# Substitutions in a nanobody designed against an ABM domain protein

The target is an ABM domain-containing protein from Rhodobacterales, and the sequence used may represent one domain of it. Its binding site is largely helical and mixes hydrophobic and charged side chains. The binder is a 113-residue nanobody, numbered sequentially along its chain rather than by an antibody scheme.

Target sequence: MNEAIVVTLTPEQDHFDDLLLMLGTLIPGTRSFDGCEMAQVFHCKDKNEVVLLQVWQSSAAHDAYLDWRATNGHFDQVADLLAKEQIHKSYHLL

Starting nanobody: QVQLQESGGGLVQAGGSLRLSCAASGNTFSSSGYGWYRQAPGKEREFVAAIGSKGRTLYADSVKGRFTISRDNAKNTVYLQMNSLKPEDTAVYYCASLYGDYWGQGTQVTVSS

The predicted pose of the binder on its target:
Amino acid sequence: MNEAIVVTLTPEQDHFDDLLLMLGTLIPGTRSFDGCEMAQVFHCKDKNEVVLLQVWQSSAAHDAYLDWRATNGHFDQVADLLAKEQIHKSYHLL
Amino acid sequence: QVQLQESGGGLVQAGGSLRLSCAASGNTFSSSGYGWYRQAPGKEREFVAAIGSKGRTLYADSVKGRFTISRDNAKNTVYLQMNSLKPEDTAVYYCASLYGDYWGQGTQVTVSS
């Protein structure tokens, strides 16, 4: 069952552009990961907000991706740029 | 719409240096960011370095202090200066736009011990 993932990131004020640069280096790995159907980055500097929108073939595919990112330390690198914890929400596609 | 061509690879001894170039053709180079990735045989492609359109840089921990990414907007070219090379740096090096829409075909770097 396809799963949609919405991640909201709030960077530290001086790190907005650093976050966009880092996400630009990470997104190719997301898009090419087995089971990823879509990954897109949206941003609004006035709101100080970056949003990741992803669609996965299954929860299992997304779980494998998360394990891969965690093992490679990428979540810690992103977290170092954030003012507060990211908000992560998952949904099922109809 | 954008073509990326790497050059400057080759064989070098450990401790040596190489400078890779990535020439971009097509649309707007100066408004885009670029990165270098590498892939050794039997391994996944890994991030090396990136540079944003405003000149911000990002490096993988394994290359910090040894590699320097830079850009020349007048020549539409991104560079990777690789110093203090190690056998572990042996790989095919790829240039790519940020977010991965465009990739070069790669250039081989071989570091002998």
């Amino acid at each position: 069952m396809n799963e949609a993932i919405v991640v909201t990131l709030t960077p530290e004020q001086d790190h907005f552009d650093d976050l966009l640069l880092m996400l630009g280096t990470l997104i190719p790995g997301t898009r090419s990961f087995d089971g990823c159907e879509m990954a897109q980055v949206f941003h609004c500097k006035d709101k100080n907000e970056v949003v990741l929108l992803q669609v996965w073939q299954s929860s299992a595919a997304h779980d494998a991706y998360l394990d891969w990112r965690a093992t490679n330390g990428h979540f810690d690198q992103v977290a170092d740029l954030l003012a507060k914890e990211q908000i992560h929400k998952s949904y099922h596609l109809l | 719409q954008v073509q990326l061509q790497e050059s400057g690879g080759g064989l070098v001894q450990a401790g040596g240096s190489l400078r890779l170039s990535c020439a971009a053709s097509g649309n707007t180079f100066s408004s885009s960011g670029y990165g270098w990735y590498r892939q050794a045989p039997g391994k996944e492609r890994e991030f090396v370095a990136a540079i944003g359109s405003k000149g911000r840089t990002l490096y993988a921990d394994s290359v910090k202090g040894r590699f320097t990414i830079s850009r020349d907007n007048a020549k539409n070219t991104v560079y990777l200066q690789m110093n203090s090379l190690k056998p572990e740096d042996t790989a095919v090096y790829y240039c790519a736009s940020l977010y991965g829409d465009y990739w070069g075909q790669g250039t081989q770097v071989t570091v002998s011990s």

All structures here are predicted, and every binding outcome is computed from them rather than measured.

In the starting model, the nanobody's CDR2 faces target Asp17, Asp18, Leu21 and Met22. In CDR3, Leu98 and Tyr99 cover the target surface around Gly24, while Asp101 forms a salt bridge with target Arg31. Framework residues Tyr37 and Phe47 meet target Thr25, and Trp103 rests on target Pro28.

Each round alters the best nanobody so far, called the reference, and is compared with it.

## Round 1: p.Thr28Asn/p.Gly100Asp

The binder is changed by p.Thr28Asn/p.Gly100Asp, and what follows is a predicted enhancement of binding. Position 28, in CDR1, has no stable target contact with either side chain. In CDR3, Gly100 grazes target Pro28, whereas Asp100 grazes target Arg31, against which binder Asp101 now packs.

Elsewhere, binder Glu44 loses its hydrogen bond to target Trp68, Leu98 its packing on target Leu21, and Tyr99 its packing on target Leu23. Extra negative charge near Arg31 may help, but neither substitution is tested alone. Both enter the reference.

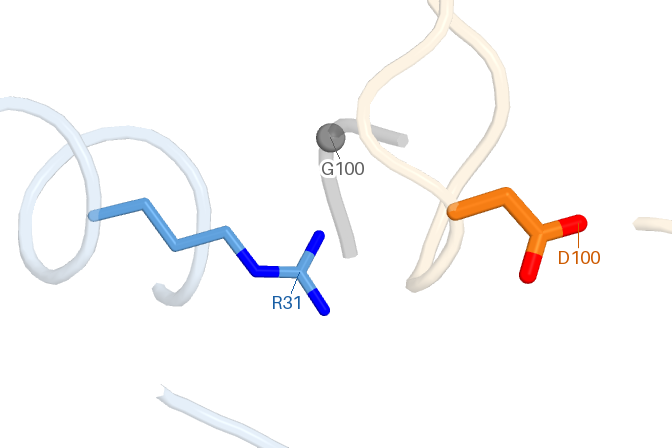
The p.Gly100Asp substitution near target Arg31, with the old binder laid onto the new pose and, as in all close-ups, the old side chain gray, the new one orange and target residues blue. Here and below, any dashes link polar atoms that lie close in one sampled model; a bond that most other predictions lack is treated as absent in the text.

## Round 2: p.Ser53Pro

With p.Ser53Pro, predicted binding stays about where it is. Neither residue at this CDR2 position makes lasting contact with the target, which may explain why the more rigid proline is tolerated. Binder Tyr99 loses its hydrogen bond to the backbone of target Leu20 at no evident overall cost. The reference keeps Ser53.

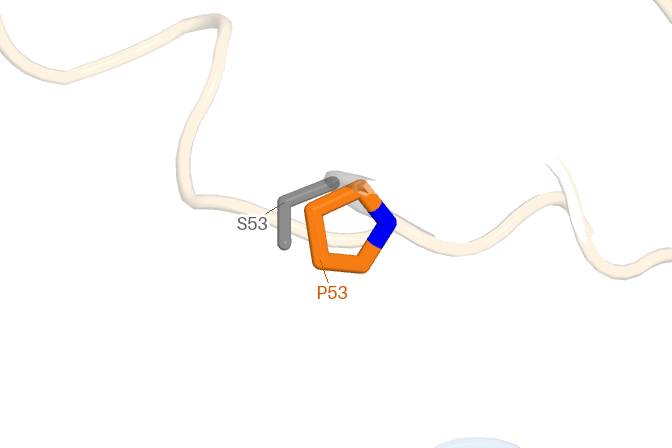
The p.Ser53Pro substitution, with no target residue close enough to be drawn.

## Round 3: p.Leu98Asn

Swapped into the reference, p.Leu98Asn severely impairs predicted binding. Leu98, in CDR3, packs against target Gly24, where the absence of a side chain exposes the helix surface. The variant yields no reliable pose, so its contacts are unknown. A shorter, polar amide is probably a poor replacement for leucine on this patch, and Leu98 stays.

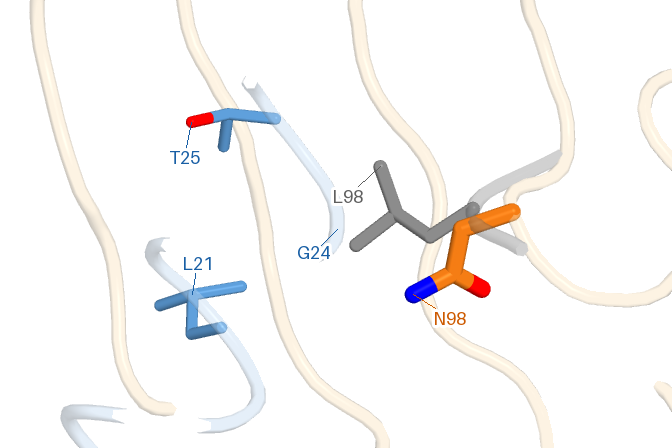
The p.Leu98Asn variant laid onto the earlier design's pose, beside target Leu21, Gly24 and Thr25.

## Round 4: p.Leu98Met

When p.Leu98Met is applied, binding to the target should weaken sharply. Again, the complex cannot be modelled with confidence. Methionine is hydrophobic but longer, unbranched and more flexible than leucine, which suggests that packing on target Gly24 depends on shape as well as nonpolar character. The reference is unchanged.

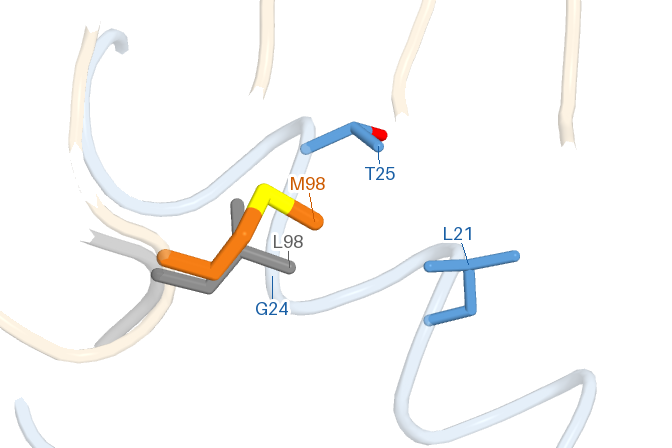
The p.Leu98Met substitution beside target Leu21, Gly24 and Thr25.

## Round 5: p.Gly52Phe

The binder is changed by p.Gly52Phe, and the predicted result is a large impairment. Gly52, in CDR2, lightly brushes target Leu21, and no dependable pose emerges with phenylalanine. The ring may be too large for the space beside the helix, or the loop may need the backbone freedom of glycine. Gly52 is retained.

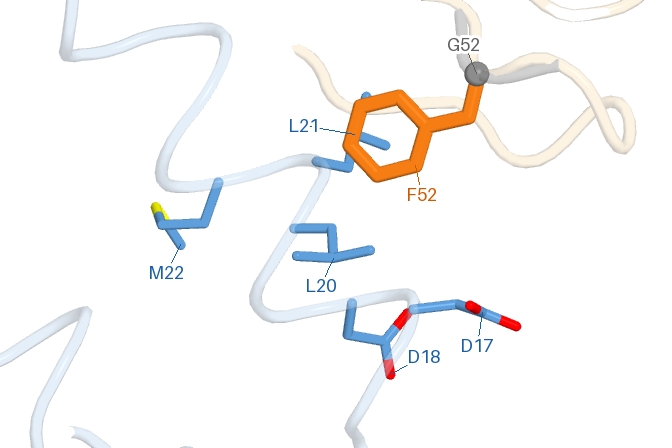
The p.Gly52Phe variant laid onto the earlier design's pose, with target Asp17, Asp18, Leu20, Leu21 and Met22.

## Round 6: p.Arg56Asn

With p.Arg56Asn, predicted binding goes up. Arg56, in CDR2, packs against target Asp17 and Asp18 and forms a salt bridge with the latter. Asn56 instead hydrogen-bonds to Asp18 and to the backbone of Asp17, while binder Asp101 stops packing on target Arg31.

An exposed salt bridge competes with water and restrains a long side chain, so a short amide with well-placed hydrogen bonds may be the better partner here. Asn56 joins the reference.

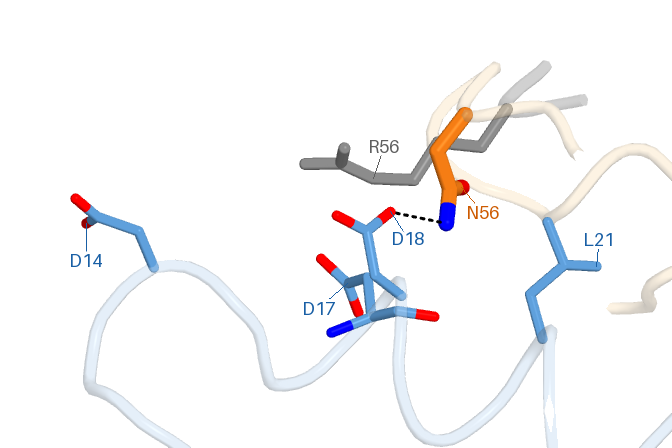
The p.Arg56Asn substitution with target Asp14, Asp17, Asp18 and Leu21.

## Round 7: p.Ala50Leu

Introduced into the reference, p.Ala50Leu greatly reduces predicted binding. The methyl group of Ala50, in CDR2, already packs against target Leu21, and the leucine variant has no trustworthy pose. A larger hydrophobic group helps only where there is space to fill, and here there appears to be little. Ala50 stays.

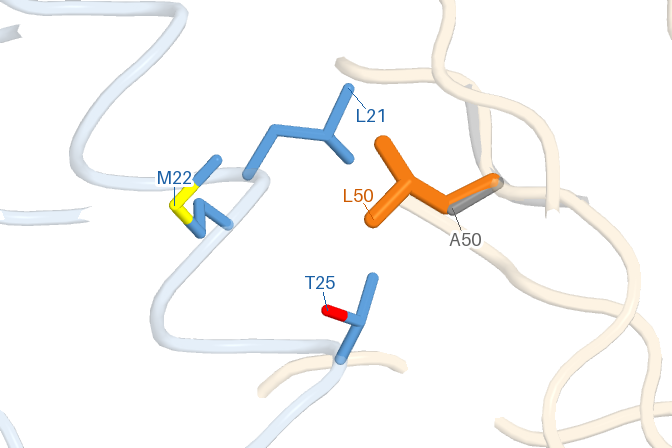
The p.Ala50Leu variant laid onto the earlier design's pose, near target Leu21, Met22 and Thr25.

## Round 8: p.Asn56Ile/p.Leu58Ala

When p.Asn56Ile/p.Leu58Ala is applied, binding is expected to weaken greatly. No convincing complex is obtained. In CDR2, isoleucine cannot reproduce the side-chain hydrogen bonding of Asn56 at target Asp17 and Asp18, and alanine is probably too short to replace Leu58 against target Leu21 and Met22. Either change or both could be responsible, and neither is kept.

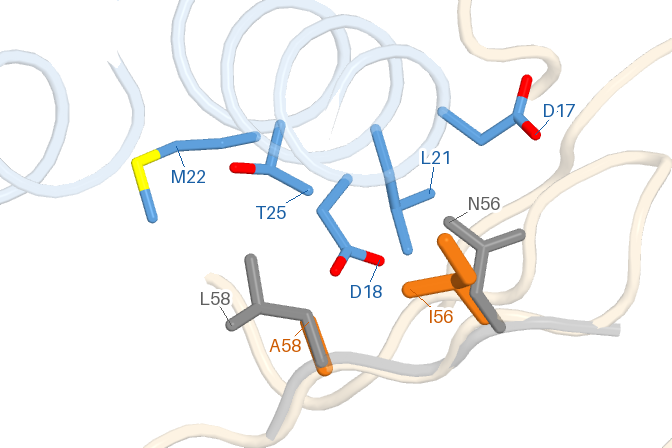
The p.Asn56Ile/p.Leu58Ala variant laid onto the earlier design's pose, with target Asp17, Asp18, Leu21, Met22 and Thr25.

## Round 9: p.Leu58Thr

The binder is changed by p.Leu58Thr, and an impairment of binding is predicted. Leu58 packs against both Leu21 and Met22 of the target, whereas Thr58 reaches only Leu21. The shorter, more polar side chain presumably leaves some of this hydrophobic surface uncovered. The reference keeps Leu58.

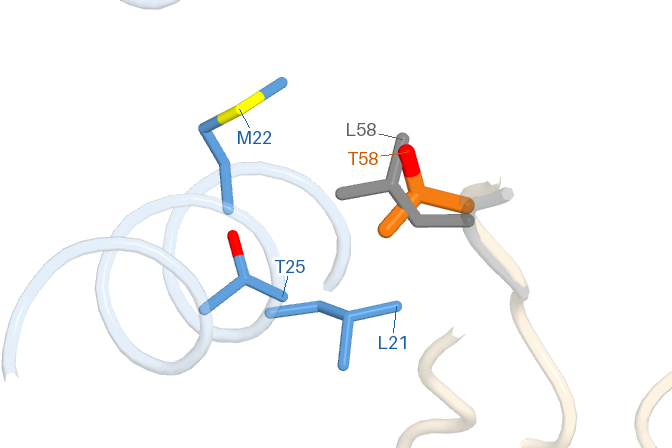
The p.Leu58Thr substitution beside target Leu21, Met22 and Thr25.

## Round 10: p.Thr57Gly

With p.Thr57Gly, predicted binding goes down. Threonine and glycine at this CDR2 position both make only marginal contact with target Leu21, so the contacts do not explain the loss. Glycine may loosen the backbone that positions binder Asn56 and Leu58. Thr57 remains.

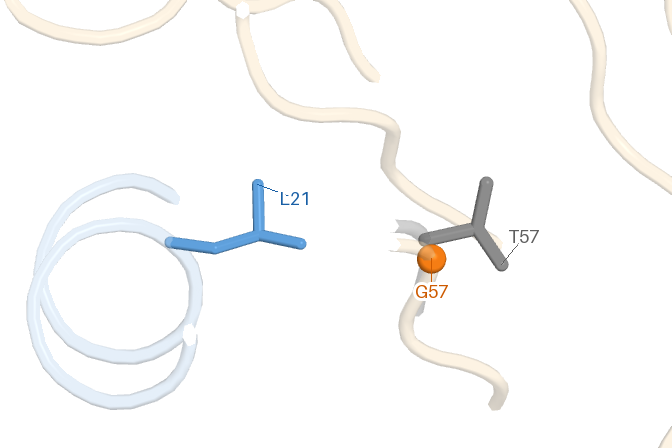
The p.Thr57Gly substitution near target Leu21.

## Round 11: p.Ala50Pro

Swapped into the reference, p.Ala50Pro markedly impairs predicted binding. The packing of Ala50 on target Leu21 gives way to an uncertain pose. Proline adds a ring and removes a backbone hydrogen-bond donor, and either could disturb the base of CDR2. Taken with the leucine result, this points to a snug position suited to a small residue. Ala50 is kept.

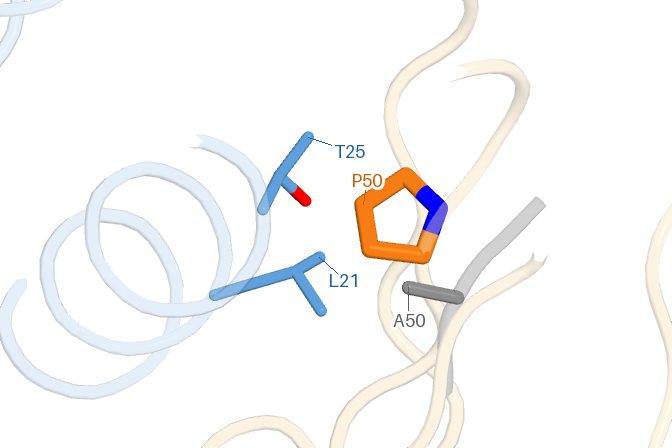
The p.Ala50Pro substitution beside target Leu21 and Thr25.

## Round 12: p.Lys54Asp

When p.Lys54Asp is applied, binding should weaken. Lys54, in CDR2, packs on target Asp17 but also lies near the positive charge of target Lys45. Asp54 preserves the packing and removes that like-charge pairing, only to create another with Asp17. The result suggests that complementing Asp17 matters more than avoiding Lys45. Lys54 stays.

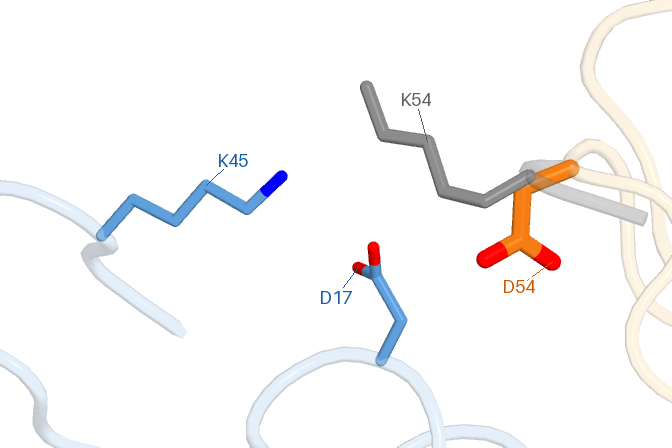
The p.Lys54Asp substitution with target Asp17 and Lys45.

## Round 13: p.Gly52Met/p.Asp100Trp

The binder is changed by p.Gly52Met/p.Asp100Trp, and a severe impairment is predicted. In the reference, Gly52 just touches target Leu21 and Asp100 just touches target Arg31; the variant cannot be placed reliably. Crowding at position 52 would agree with the phenylalanine result, but tryptophan also adds bulk and removes a negative charge near Arg31. The effects cannot be separated, and both substitutions are discarded.

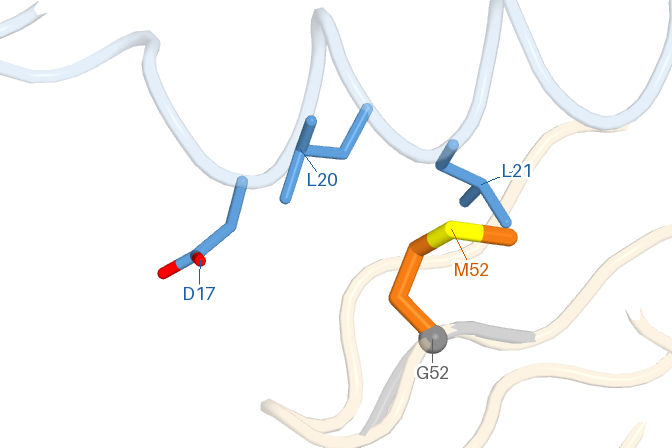
The p.Gly52Met substitution, with the variant laid onto the earlier design's pose, beside target Asp17, Leu20 and Leu21.

## Round 14: p.Leu98Ile

With p.Leu98Ile, predicted binding falls. Ile98 keeps the packing on target Gly24 and extends it to Thr25, so lost contact is not the explanation. Isoleucine branches closer to the backbone than leucine and may fit less comfortably. The decline is milder than with asparagine or methionine, consistent with a preference for a branched hydrophobic group. Leu98 is retained.

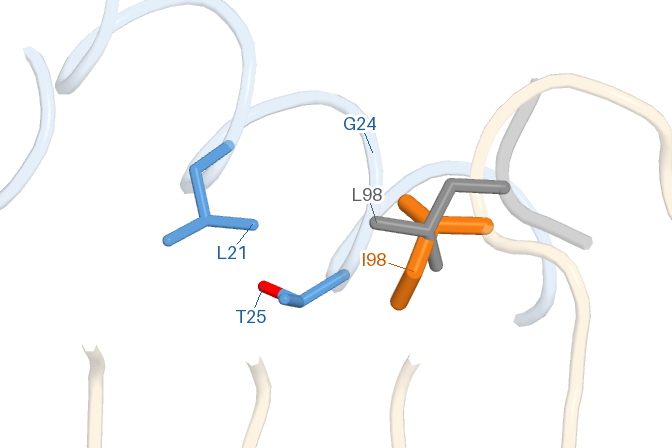
The p.Leu98Ile substitution beside target Leu21, Gly24 and Thr25.

## Round 15: p.Gly33Asp

Placed in the reference, p.Gly33Asp boosts predicted binding. Gly33, in CDR1, has no stable target contact, whereas Asp33 packs against target Leu21. Binder Tyr99 also gains packing on target Leu23 and Ile27, and a hydrogen bond to the backbone of Gly24.

A carboxylate is not an obvious partner for leucine, so the benefit may come from filling space and settling the neighbouring CDR3 rather than from charge. Asp33 is carried forward.

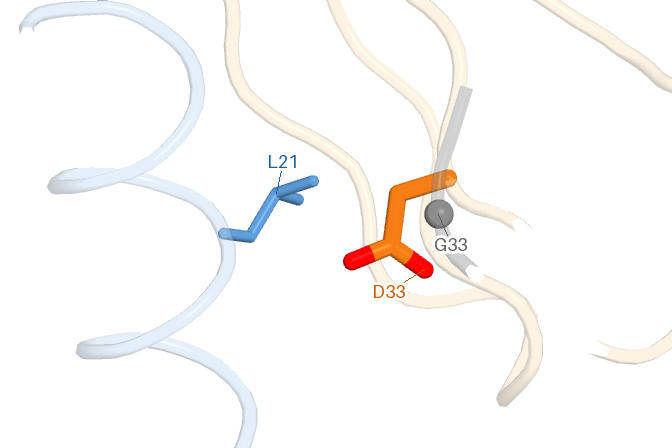
The p.Gly33Asp substitution beside target Leu21.

## Round 16: p.Ile51Phe

When p.Ile51Phe is applied, binding should persist essentially unchanged. Both residues at this CDR2 position merely skim target Leu21, suggesting that the added bulk points away from the interface. Binder Lys54 loses the salt bridge it makes with target Asp17 in the current reference, but also its proximity to target Lys45, and these effects may offset each other. Ile51 stays.

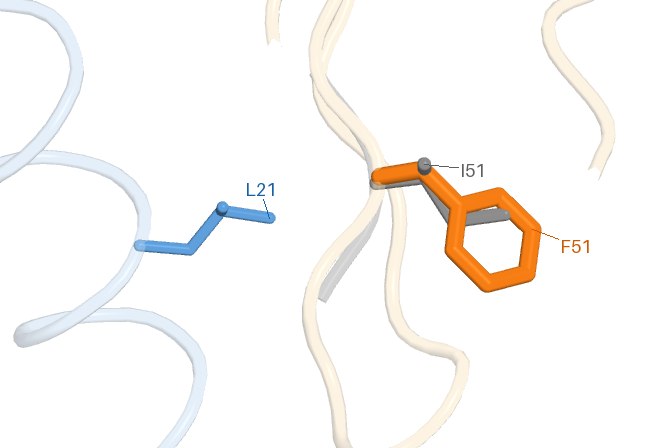
The p.Ile51Phe substitution near target Leu21.

## The final design

The best design is the reference from round 15, p.Thr28Asn/p.Gly33Asp/p.Arg56Asn/p.Gly100Asp. It is predicted to bind far better than the starting nanobody, and its interface is modelled with confidence.

Final nanobody: QVQLQESGGGLVQAGGSLRLSCAASGNNFSSSDYGWYRQAPGKEREFVAAIGSKGNTLYADSVKGRFTISRDNAKNTVYLQMNSLKPEDTAVYYCASLYDDYWGQGTQVTVSS

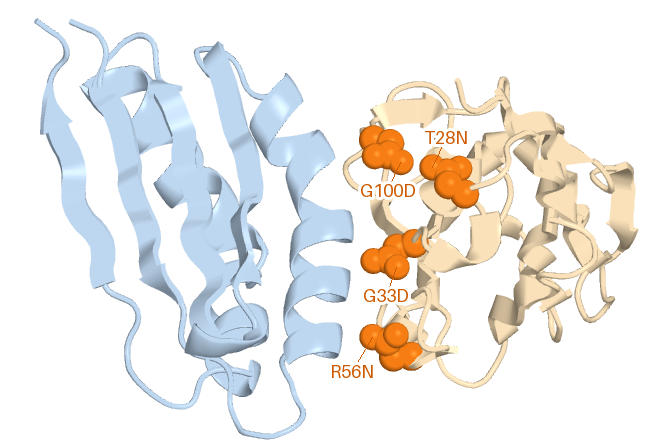
The whole final complex, with the target pale blue, the binder pale orange and the side chains that differ from the start as orange spheres.

## What the target asks of a binder

The predictions favor a close fit along the target helix around Leu21 and Gly24. Binder Ala50 and Asp33 pack on Leu21, with glycine preferred nearby at position 52. Leucine is the best residue tried at position 58, against target Met22, and at position 98, against target Gly24.

Binder Tyr99 packs on target Leu23, Gly24, Ile27 and Val41 and hydrogen-bonds to the backbone of Leu20 and Gly24. Tyr37 and Phe47 cover target Thr25, and Trp103 covers target Pro28. These aromatic residues carry much of the modelled interface, although no alternatives to them are tested.

At the target's acidic Asp17 and Asp18, the predictions favor a short hydrogen-bonding amide at binder position 56 and lysine over aspartate at position 54. Aspartate at position 100 may suit target Arg31, but its contribution is not isolated. The changes they discourage are bulk at positions 50 and 52, proline at 50, negative charge at 54, glycine at 57, a shorter side chain at 58, and even conservative replacement of Leu98.